Fitting a nanobody to a DUF4279 protein from Aminobacter

A protein surface that mixes oily side chains with charged ones poses an awkward chemical problem. Covering the oily parts releases water and tends to favor association, but covering a charge strips away water that the charge would rather keep. The site considered here, on a DUF4279 domain-containing protein from Aminobacter, is such a mixture, with helices and loops that put leucines close to both acidic and basic residues.

The target sequence: MRGISDTYVGHIHSRVSLTVRGDFDPKEITSLLGCEPKVAWKKGENVRISEKLTPTKSKTGHWHISVEAAEDIEHAIVALFDKLLPDVDWLALADRCTVQVSCGLWLSGYNQGFNLGKETLKLLSQRRISIDFDIYHDELLA

The starting binder, a 112-residue nanobody: EVQLVESGGGLVQAGGSLRLSCVASGISISRLPIAWYRQPPGNERDWVATINRGRTNYADSVKGRFTVSRDNAKNTLYLQMNSLEPEDTATYYCWDFFRRIWGQGTLVTVSS

Predicted starting complex, target first:
């Protein structure tokens, strides 16, 4: 019995983010990547959460963009990189900074999964970008 | 090895103009993202502008007054500074982010 419960719980909500952390002025990262950040700060500035300032002082510079996707994490990853310049020197950037893709996944069912295909894994590994998952199951929907 | 050498600084009256040069050696600047920074007396270095390929970005404090350009044949980056204000007084540096190379700087003094 595969698909009927999966059809109702096949609505995976996701947010895919690219974060660059390091000691830099974030406007340099904007210039290197060709994209305005959603959130950014310099080392020592107040950290922003959901675009609001907090009293916490950052230990590192931060540059962040994200893409929301209702269903397909892989399309969200592709869309994320489509916002950026096509010839970024990712290896040089990874040597200077920490570069990470993060995926927030919101599941509404007990036994759900997702797939990262070979081309998506190749895209990340060729750029020396790690991927991190933060997976939520909302008990209020049960 | 790779060097960046700034020149063109000096004393200028408020409202005046000045053009800085950054000559690169040991590397071609044609595809290199290079930035201008400035360090006002007694303060930290502040980002001024970056050129990356055909894309330029400017700090809000200089937008509309400063222009970055490059001459690939001369392997030189320029910073054209117009409508100078006393607050623009600083040592100006060019910066290669990936190689972590600073030039030695050129001093700009804007008198009122």
């Amino acid at each position: 019995m595969r698909g009927i419960s999966d059809t109702y719980v096949g609505h995976i909500h996701s947010r895919v983010s690219l974060t660059v952390r390091g000691d830099f002025d974030p406007k340099e990262i904007t210039s290197l990547l060709g994209c305005e950040p959603k959130v950014a700060w310099k080392k020592g500035e107040n950290v922003r959460i959901s675009e609001k300032l907090t009293p916490t002082k950052s230990k590192t510079g931060h540059w962040h963009i994200s893409v929301e996707a209702a269903e397909d994490i892989e399309h969200a990853i592709v869309a994320l990189f489509d916002k950026l310049l096509p010839d970024v020197d990712w290896l040089a950037l990874a040597d200077r900074c920490t570069v990470q893709v993060s995926c927030g996944l919101w599941l509404s069912g007990y036994n759900q999964g997702f797939n990262l295909g070979k081309e998506t894994l190749k895209l990340l590994s060729q750029r020396r970008i790690s991927i991190d998952f933060d997976i939520y199951h909302d008990e209020l929907l049960a | 090895e790779v060097q960046l050498v700034e020149s063109g600084g000096g004393l200028v009256q408020a409202g005046g103009s000045l053009r800085l040069s950054c000559v690169a050696s040991g590397i071609s600047i044609s595809r290199l993202p290079i930035a201008w920074y400035r360090q006002p007396p007694g303060n930290e270095r502040d980002w001024v502008a970056t050129i990356n390929r055909g894309r330029t970005n400017y700090a809000d404090s200089v937008k509309g007054r400063f222009t970055v350009s490059r001459d690939n044949a001369k392997n030189t980056l320029y910073l054209q500074m117009n409508s100078l204000e006393p607050e623009d007084t600083a040592t100006y540096y060019c910066w290669d982010f990936f190689r972590r190379i600073w030039g030695q700087g050129t001093l700009v003094t804007v008198s009122s």

All structures were computed, and every verdict on binding came from scoring those predicted interfaces, with nothing measured. Positions are numbered straight along each chain, without an antibody numbering scheme. A script chose the mutations and applied them to the best design so far, called the template, against which each new design was judged.

In the starting model, the nanobody's framework residues Y37 and W47 lay against the target's D25, K27 and E28. Its CDR2 loop met the target's S31 and D87, and its CDR1 loop touched the target's L32. From CDR3, F97 and F98 reached a largely hydrophobic patch that included the target's F24, L32, A92 and L93.

The first design combined R to T at position 55 with F to G at position 98, and it was a far poorer predicted binder. In the template, R55 of CDR2 only grazed the target's S31, G34 and L85, whereas F98 rested on the target's L32, A92 and L93. The variant could not be placed reliably on the target. Glycine leaves no side chain to cover that patch and also loosens a loop, which makes it the likelier culprit, though the two mutations were not separated.

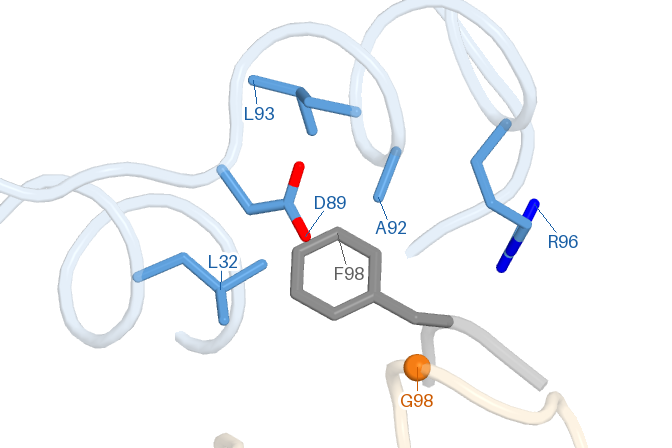
F to G at position 98, overlaid on the template's pose near the target's L32, A92 and L93, with the old side chain in gray, the new residue in orange and target residues in blue. Dashes in these pictures mark polar contacts in a single prediction; the text follows the consensus of the predictions, so the two can differ.

Pairing R to N at position 53 with R to T at position 55 left the score essentially unchanged. R53 had formed a salt bridge with the target's D87 and a hydrogen bond to its backbone. N53 still hydrogen-bonded to D87, while T55 made no lasting contact and the binder's F97 lost touch with the target's F24. The salt bridge therefore seemed dispensable. The template was kept, and its tolerance of T55 added to the suspicion against G98.

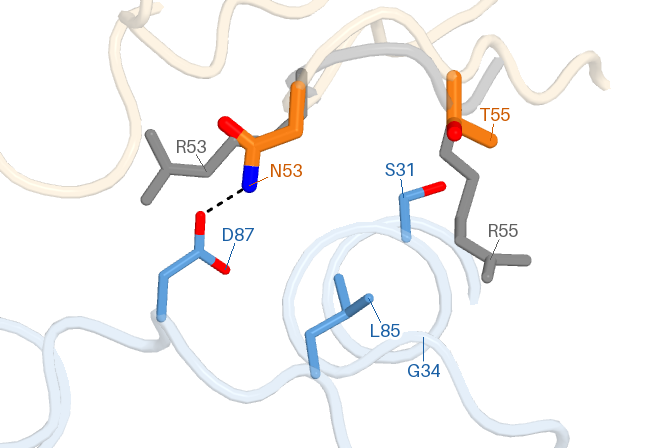
R to N at position 53 and R to T at position 55, with the target's S31, G34, L85 and D87.

With W to E at position 95 and F to Q at position 97, the design scored far below the template. W95 had donated a hydrogen bond to the target's E28. F97 had nestled among the target's F24, L32, R96 and C97, with its backbone hydrogen-bonded to R96. No dependable pose emerged for the variant. One mutation set an acid near an acid and the other put a polar amide on a greasy surface, so either could have done the damage.

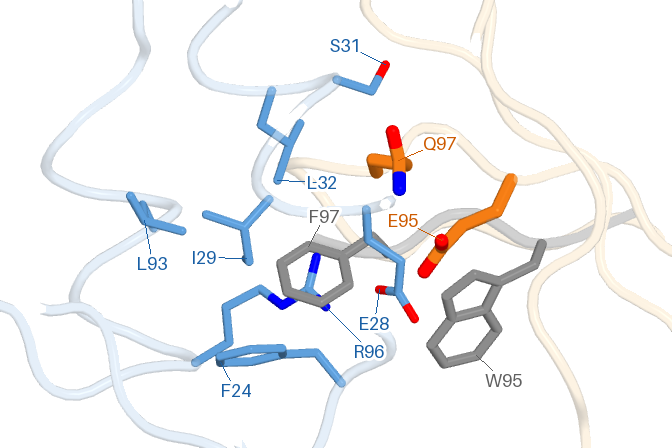
W to E at position 95 and F to Q at position 97, with target residues including F24, E28, L32 and R96.

R to N at position 100, made alone, gave a poorer predicted binder. The binder's R100, in CDR3, had lain against the target's R96 despite their shared positive charge, and with asparagine the binding mode became uncertain. Long basic side chains can touch along their length while their tips stay in water, and asparagine may have been too short to do so.

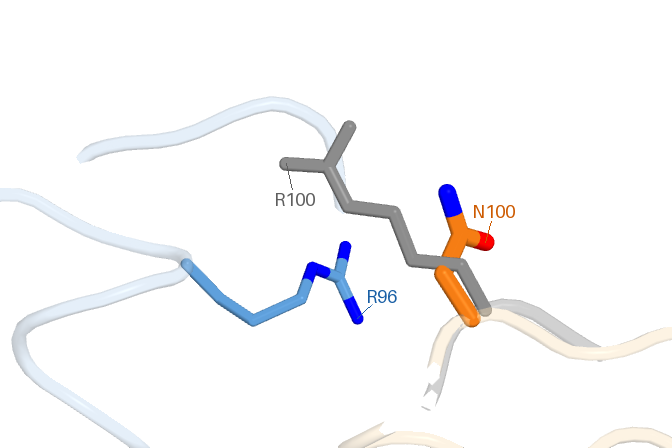
R to N at position 100, beside the target's R96.

R to D at the same position scored far below the template. On paper this swapped a repulsion with the target's R96 for a possible salt bridge, yet the model found no convincing way to dock the variant. Aspartate is also short, and it adds negative charge to a binder facing several acidic residues. Reach or overall charge may have mattered more than the nearest charge pair.

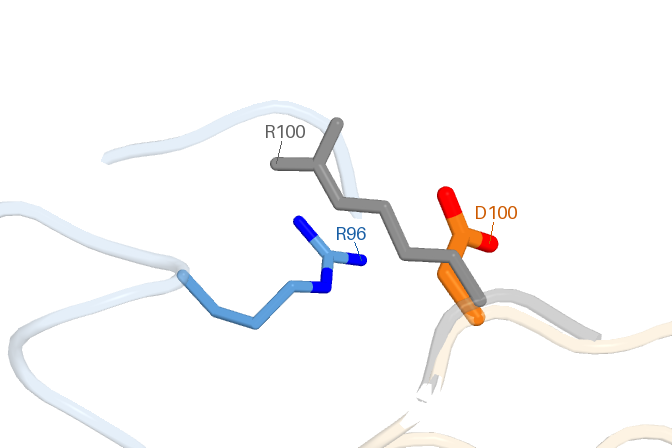
R to D at position 100, overlaid on the template's pose next to the target's R96.

The next design carried F to D at position 97 and F to Y at position 98, and its predicted binding was much poorer. Both rings had covered the hydrophobic patch around the target's L32, and without that pair the complex was no longer well defined. Burying an aspartate there would be expected to cost a great deal, so the result said little about the milder change to tyrosine.

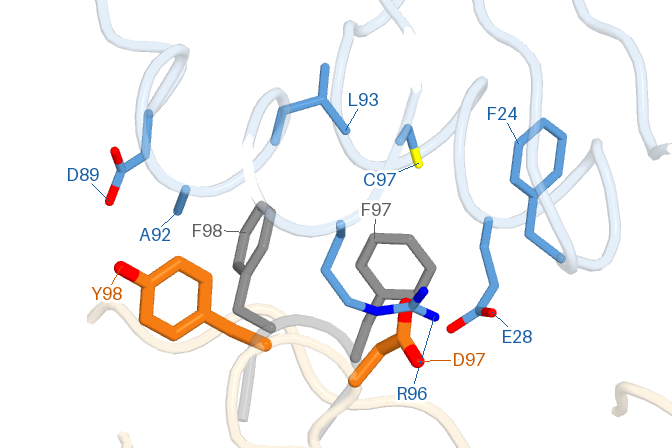
F to D at position 97 and F to Y at position 98, overlaid on the template's pose near the target's F24, A92, L93 and R96.

P to L at position 33, together with R to D at position 100, also fell far below the template. P33, in CDR1, had touched the target's L32, and R100 had leaned on the target's R96. The new contacts could not be read from so uncertain a model. Since D100 had caused a large drop by itself, the leucine could not be judged.

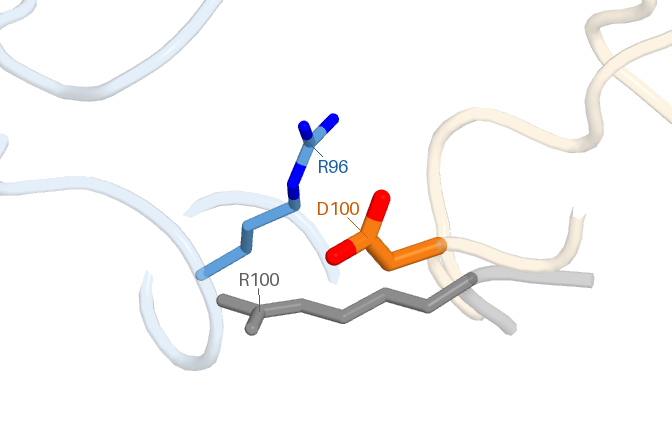
R to D at position 100, shown with the target's R96.

A design with P to M at position 33 and F to M at position 98 was a much poorer predicted binder. Both original residues had contacted the target's L32, and the variant did not settle into a trustworthy pose. Hydrophobic character alone was apparently not enough. A flexible methionine may be a weak substitute for a flat ring, although either mutation might have been responsible.

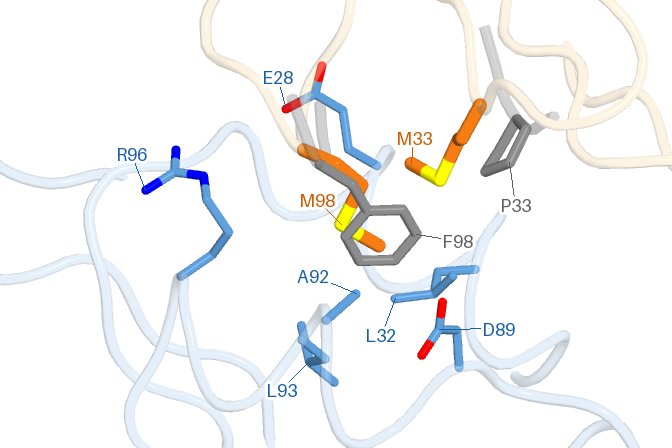
P to M at position 33 and F to M at position 98, with target residues including E28, L32, A92 and L93.

Changing N to S at position 52 put the design below the template. N52, in CDR2, had hydrogen-bonded to the backbone of the target's S31, and the serine version had no clear placement. Serine can form hydrogen bonds too, but it is smaller and perhaps could not span the gap.

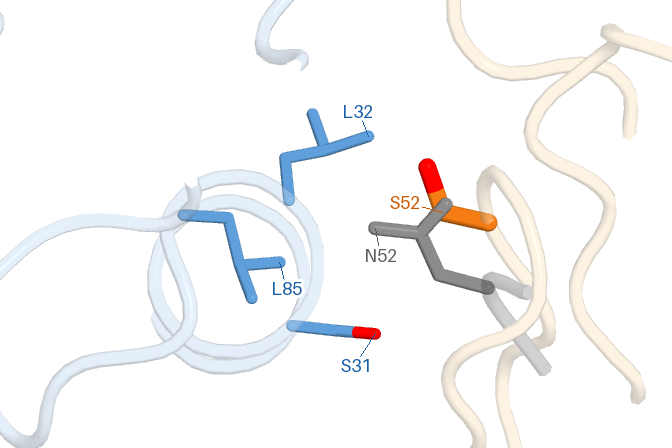
N to S at position 52, with the target's S31, L32 and L85.

P to K at position 33 made for a far poorer predicted binder. The proline's contact with the target's L32 gave way to a complex that could not be modelled with confidence. A plausible reading is that a charged side chain was unwelcome against that leucine, even with the target's E28 nearby.

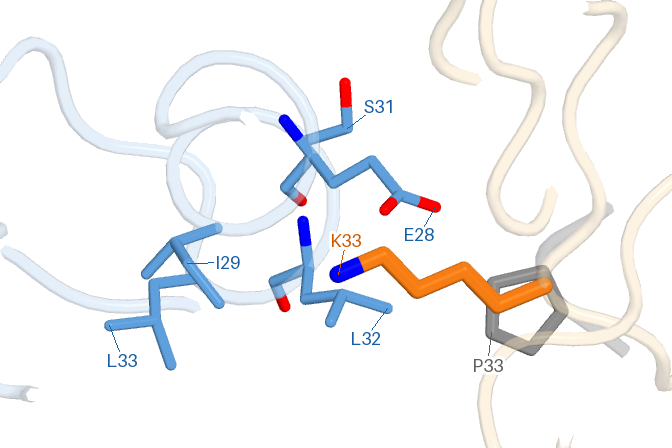
P to K at position 33, overlaid on the template's pose near the target's E28, S31 and L32.

L to G at position 32 of the binder scored below the template. This CDR1 leucine had made no persistent contact with the target, yet the pose became doubtful without it. The contacts did not explain the loss, though the leucine may have helped hold its loop in shape.

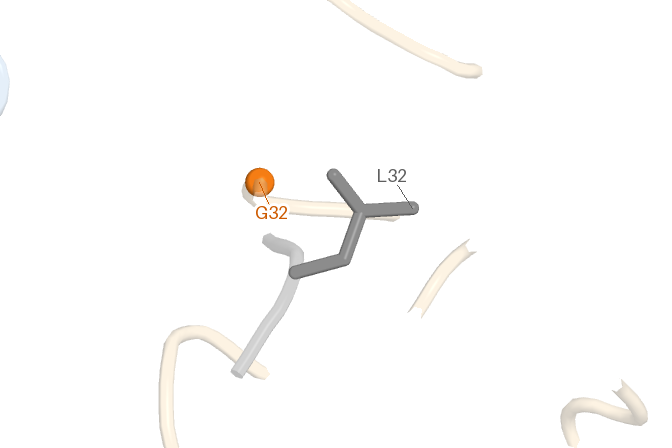
L to G at the binder's position 32, with no target residue near enough to be drawn.

For N to L at position 52, the score was about level with the template's. The hydrogen bond to the backbone of the target's S31 was replaced by a nonpolar contact with the target's L32. Meanwhile the binder's F97 lost the target's C97, and its F98 lost the target's L93. Taken with the serine result, this suggested that position 52 needed enough bulk to reach the target, by either kind of chemistry. The template kept its asparagine.

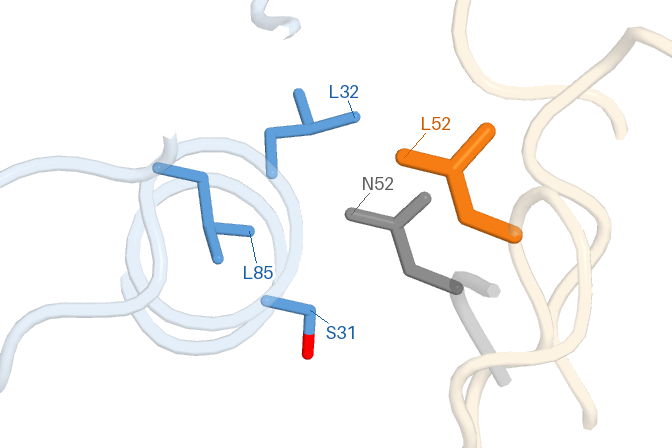
N to L at position 52, with the target's S31, L32 and L85.

A to R at position 35 dropped the design far below the template. The small CDR1 alanine had only brushed the target's E28, and the arginine variant yielded no credible complex. A salt bridge might have seemed possible, but the binder's Y37 and W95 already engaged E28, and there was probably no room for so large a newcomer.

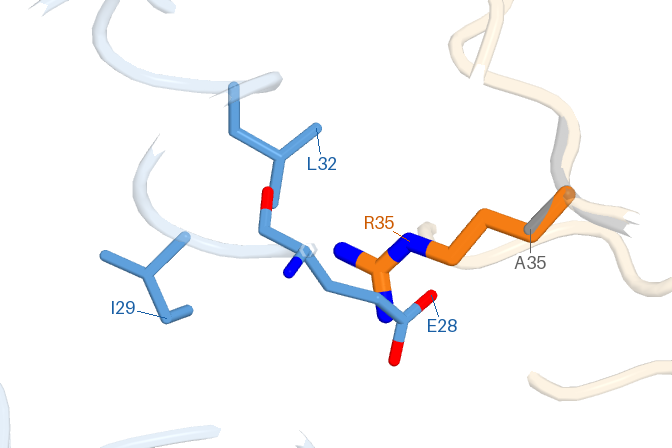
A to R at position 35, overlaid on the template's pose near the target's E28, I29 and L32.

The design with R to E at position 55 was a poorer predicted binder. R55 had made only glancing contact with the target's S31, G34 and L85, but reversing its charge left the docking uncertain. Neutral threonine had been tolerated here alongside N53, so the trouble was more likely the added acid, in a loop facing the target's D87, than the missing arginine.

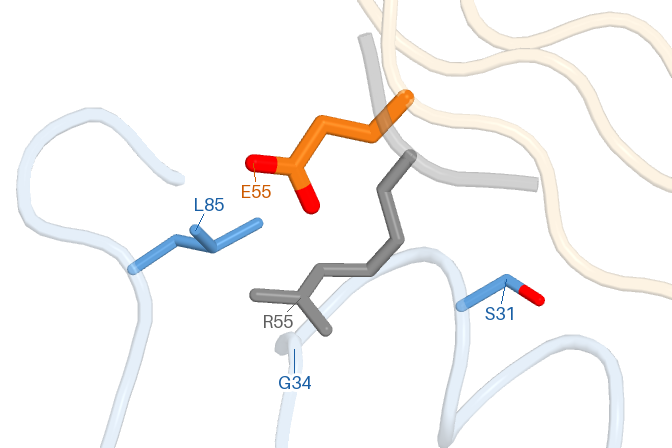
R to E at position 55, with the target's S31, G34 and L85.

T to N at position 50 scored far above the template. T50, in CDR2, had simply rested against the target's S31, whereas N50 formed a hydrogen bond with it. The amide reaches farther than threonine's hydroxyl and probably suited the serine's position better. Elsewhere, the binder's R100 gained a hydrogen bond to the backbone of the target's R96, and F97 lost contact with the target's C97, hinting at a small shift across the interface. This design became the template.

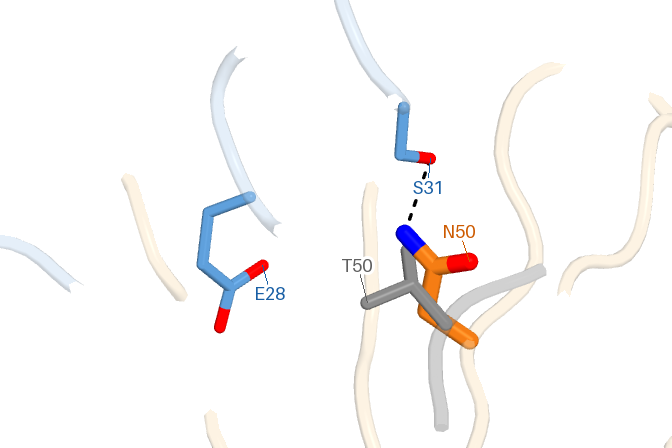
T to N at position 50, with the target's E28 and S31.

On that background, P to L at position 33 and N to L at position 57 produced a better predicted binder. L33 lay against the target's E28, where proline had touched the target's L32. L57, in CDR2, gave up asparagine's hydrogen bond to the target's S31 but spread across K27, T30 and S31. The binder's F97 and F98 lost contact with the target's L32 and R96, respectively. With N50 already bonding to S31, broader coverage of the helix may have been worth more than another polar partner. Neither leucine could be credited alone, and both went into the new template.

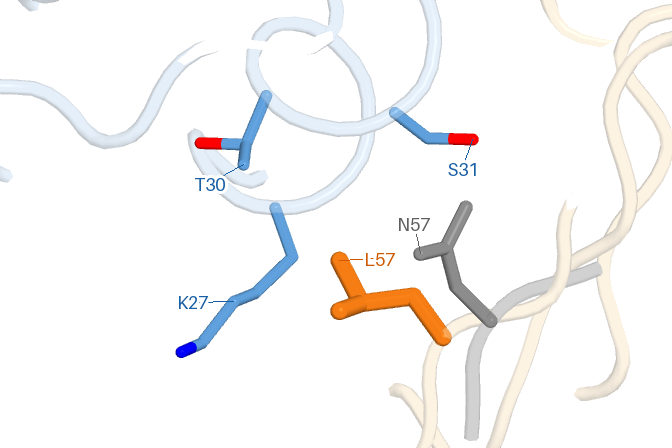
N to L at position 57, with the target's K27, T30 and S31.

W to H at position 95 with R to K at position 100 scored above that template. H95 hardly reached the target's E28, losing tryptophan's hydrogen bond. K100 stayed against the target's R96 but lacked arginine's bond to its backbone. In the framework, Y37 gained contact with the target's D25, and W47 with its E28. The smaller residue at 95 may have let the framework sit closer, while lysine kept the length and charge that asparagine and aspartate had lacked. Their separate effects were unknown, and both were carried forward.

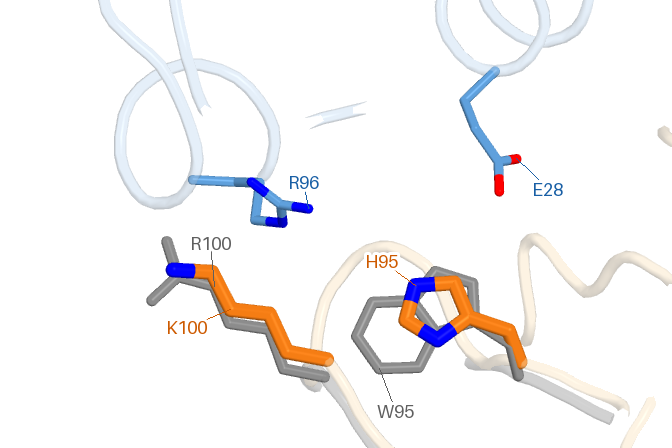
W to H at position 95 and R to K at position 100, with the target's E28 and R96.

F to L at position 97 with F to Y at position 98 gave a far poorer predicted binder. In the template, F97 touched the target's F24, E28, I29, L93 and R96, and F98 covered its L32, A92, L93 and R96. Conservative as the mutations were, the variant had no reliable pose. Leucine may have underfilled the space, or tyrosine's hydroxyl may have been buried without a partner.

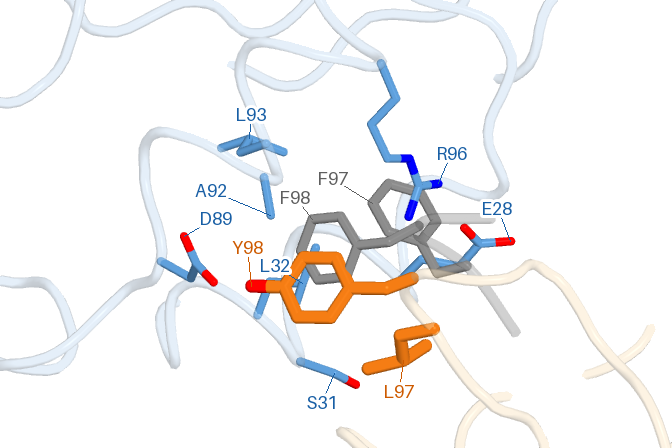
F to L at position 97 and F to Y at position 98, with target residues including E28, L32, A92, L93 and R96.

The best design overall was thus the one carrying L33, N50, L57, H95 and K100. It scored far above the starting nanobody and had a confidently predicted interface, in which L33 was modelled against the target's L32.

Its sequence: EVQLVESGGGLVQAGGSLRLSCVASGISISRLLIAWYRQPPGNERDWVANINRGRTLYADSVKGRFTVSRDNAKNTLYLQMNSLEPEDTATYYCHDFFRKIWGQGTLVTVSS

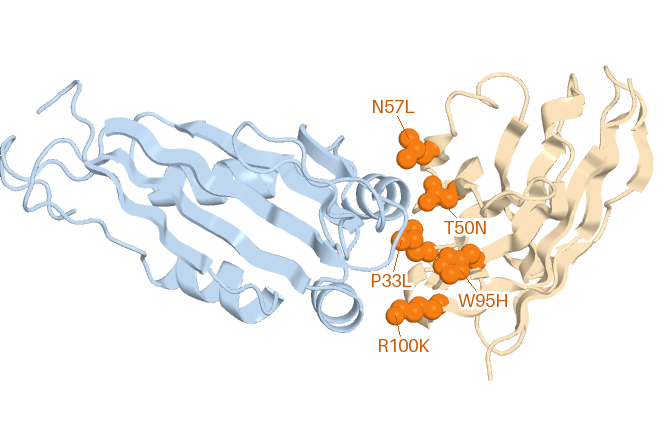
The whole final complex, with the target in pale blue, the binder in pale orange and the side chains that differ from the start as orange spheres.

For this target, the predictions favor keeping phenylalanines at binder positions 97 and 98, over the patch formed by the target's F24, L32, A92 and L93. Every design that altered either scored far lower, although neither was changed alone. Along the helix bearing the target's E28 and S31, they favor the framework aromatics Y37 and W47, which were never varied, and above all an asparagine at 50 to hydrogen-bond with S31. Leucines at 33 and 57 were favored as a pair, as were histidine at 95 and lysine at 100.

The models also prefer a side chain of about asparagine's or leucine's size at 52, a hydrogen-bonding residue at 53 for the target's D87, and a long basic residue at 100, even beside the target's R96. They argue against lysine at 33, a bulky arginine at 35, acids at 55 or 100, and glycine at the binder's position 32. Here, a side chain that fitted the space generally did more for predicted binding than one that merely offered an opposite charge.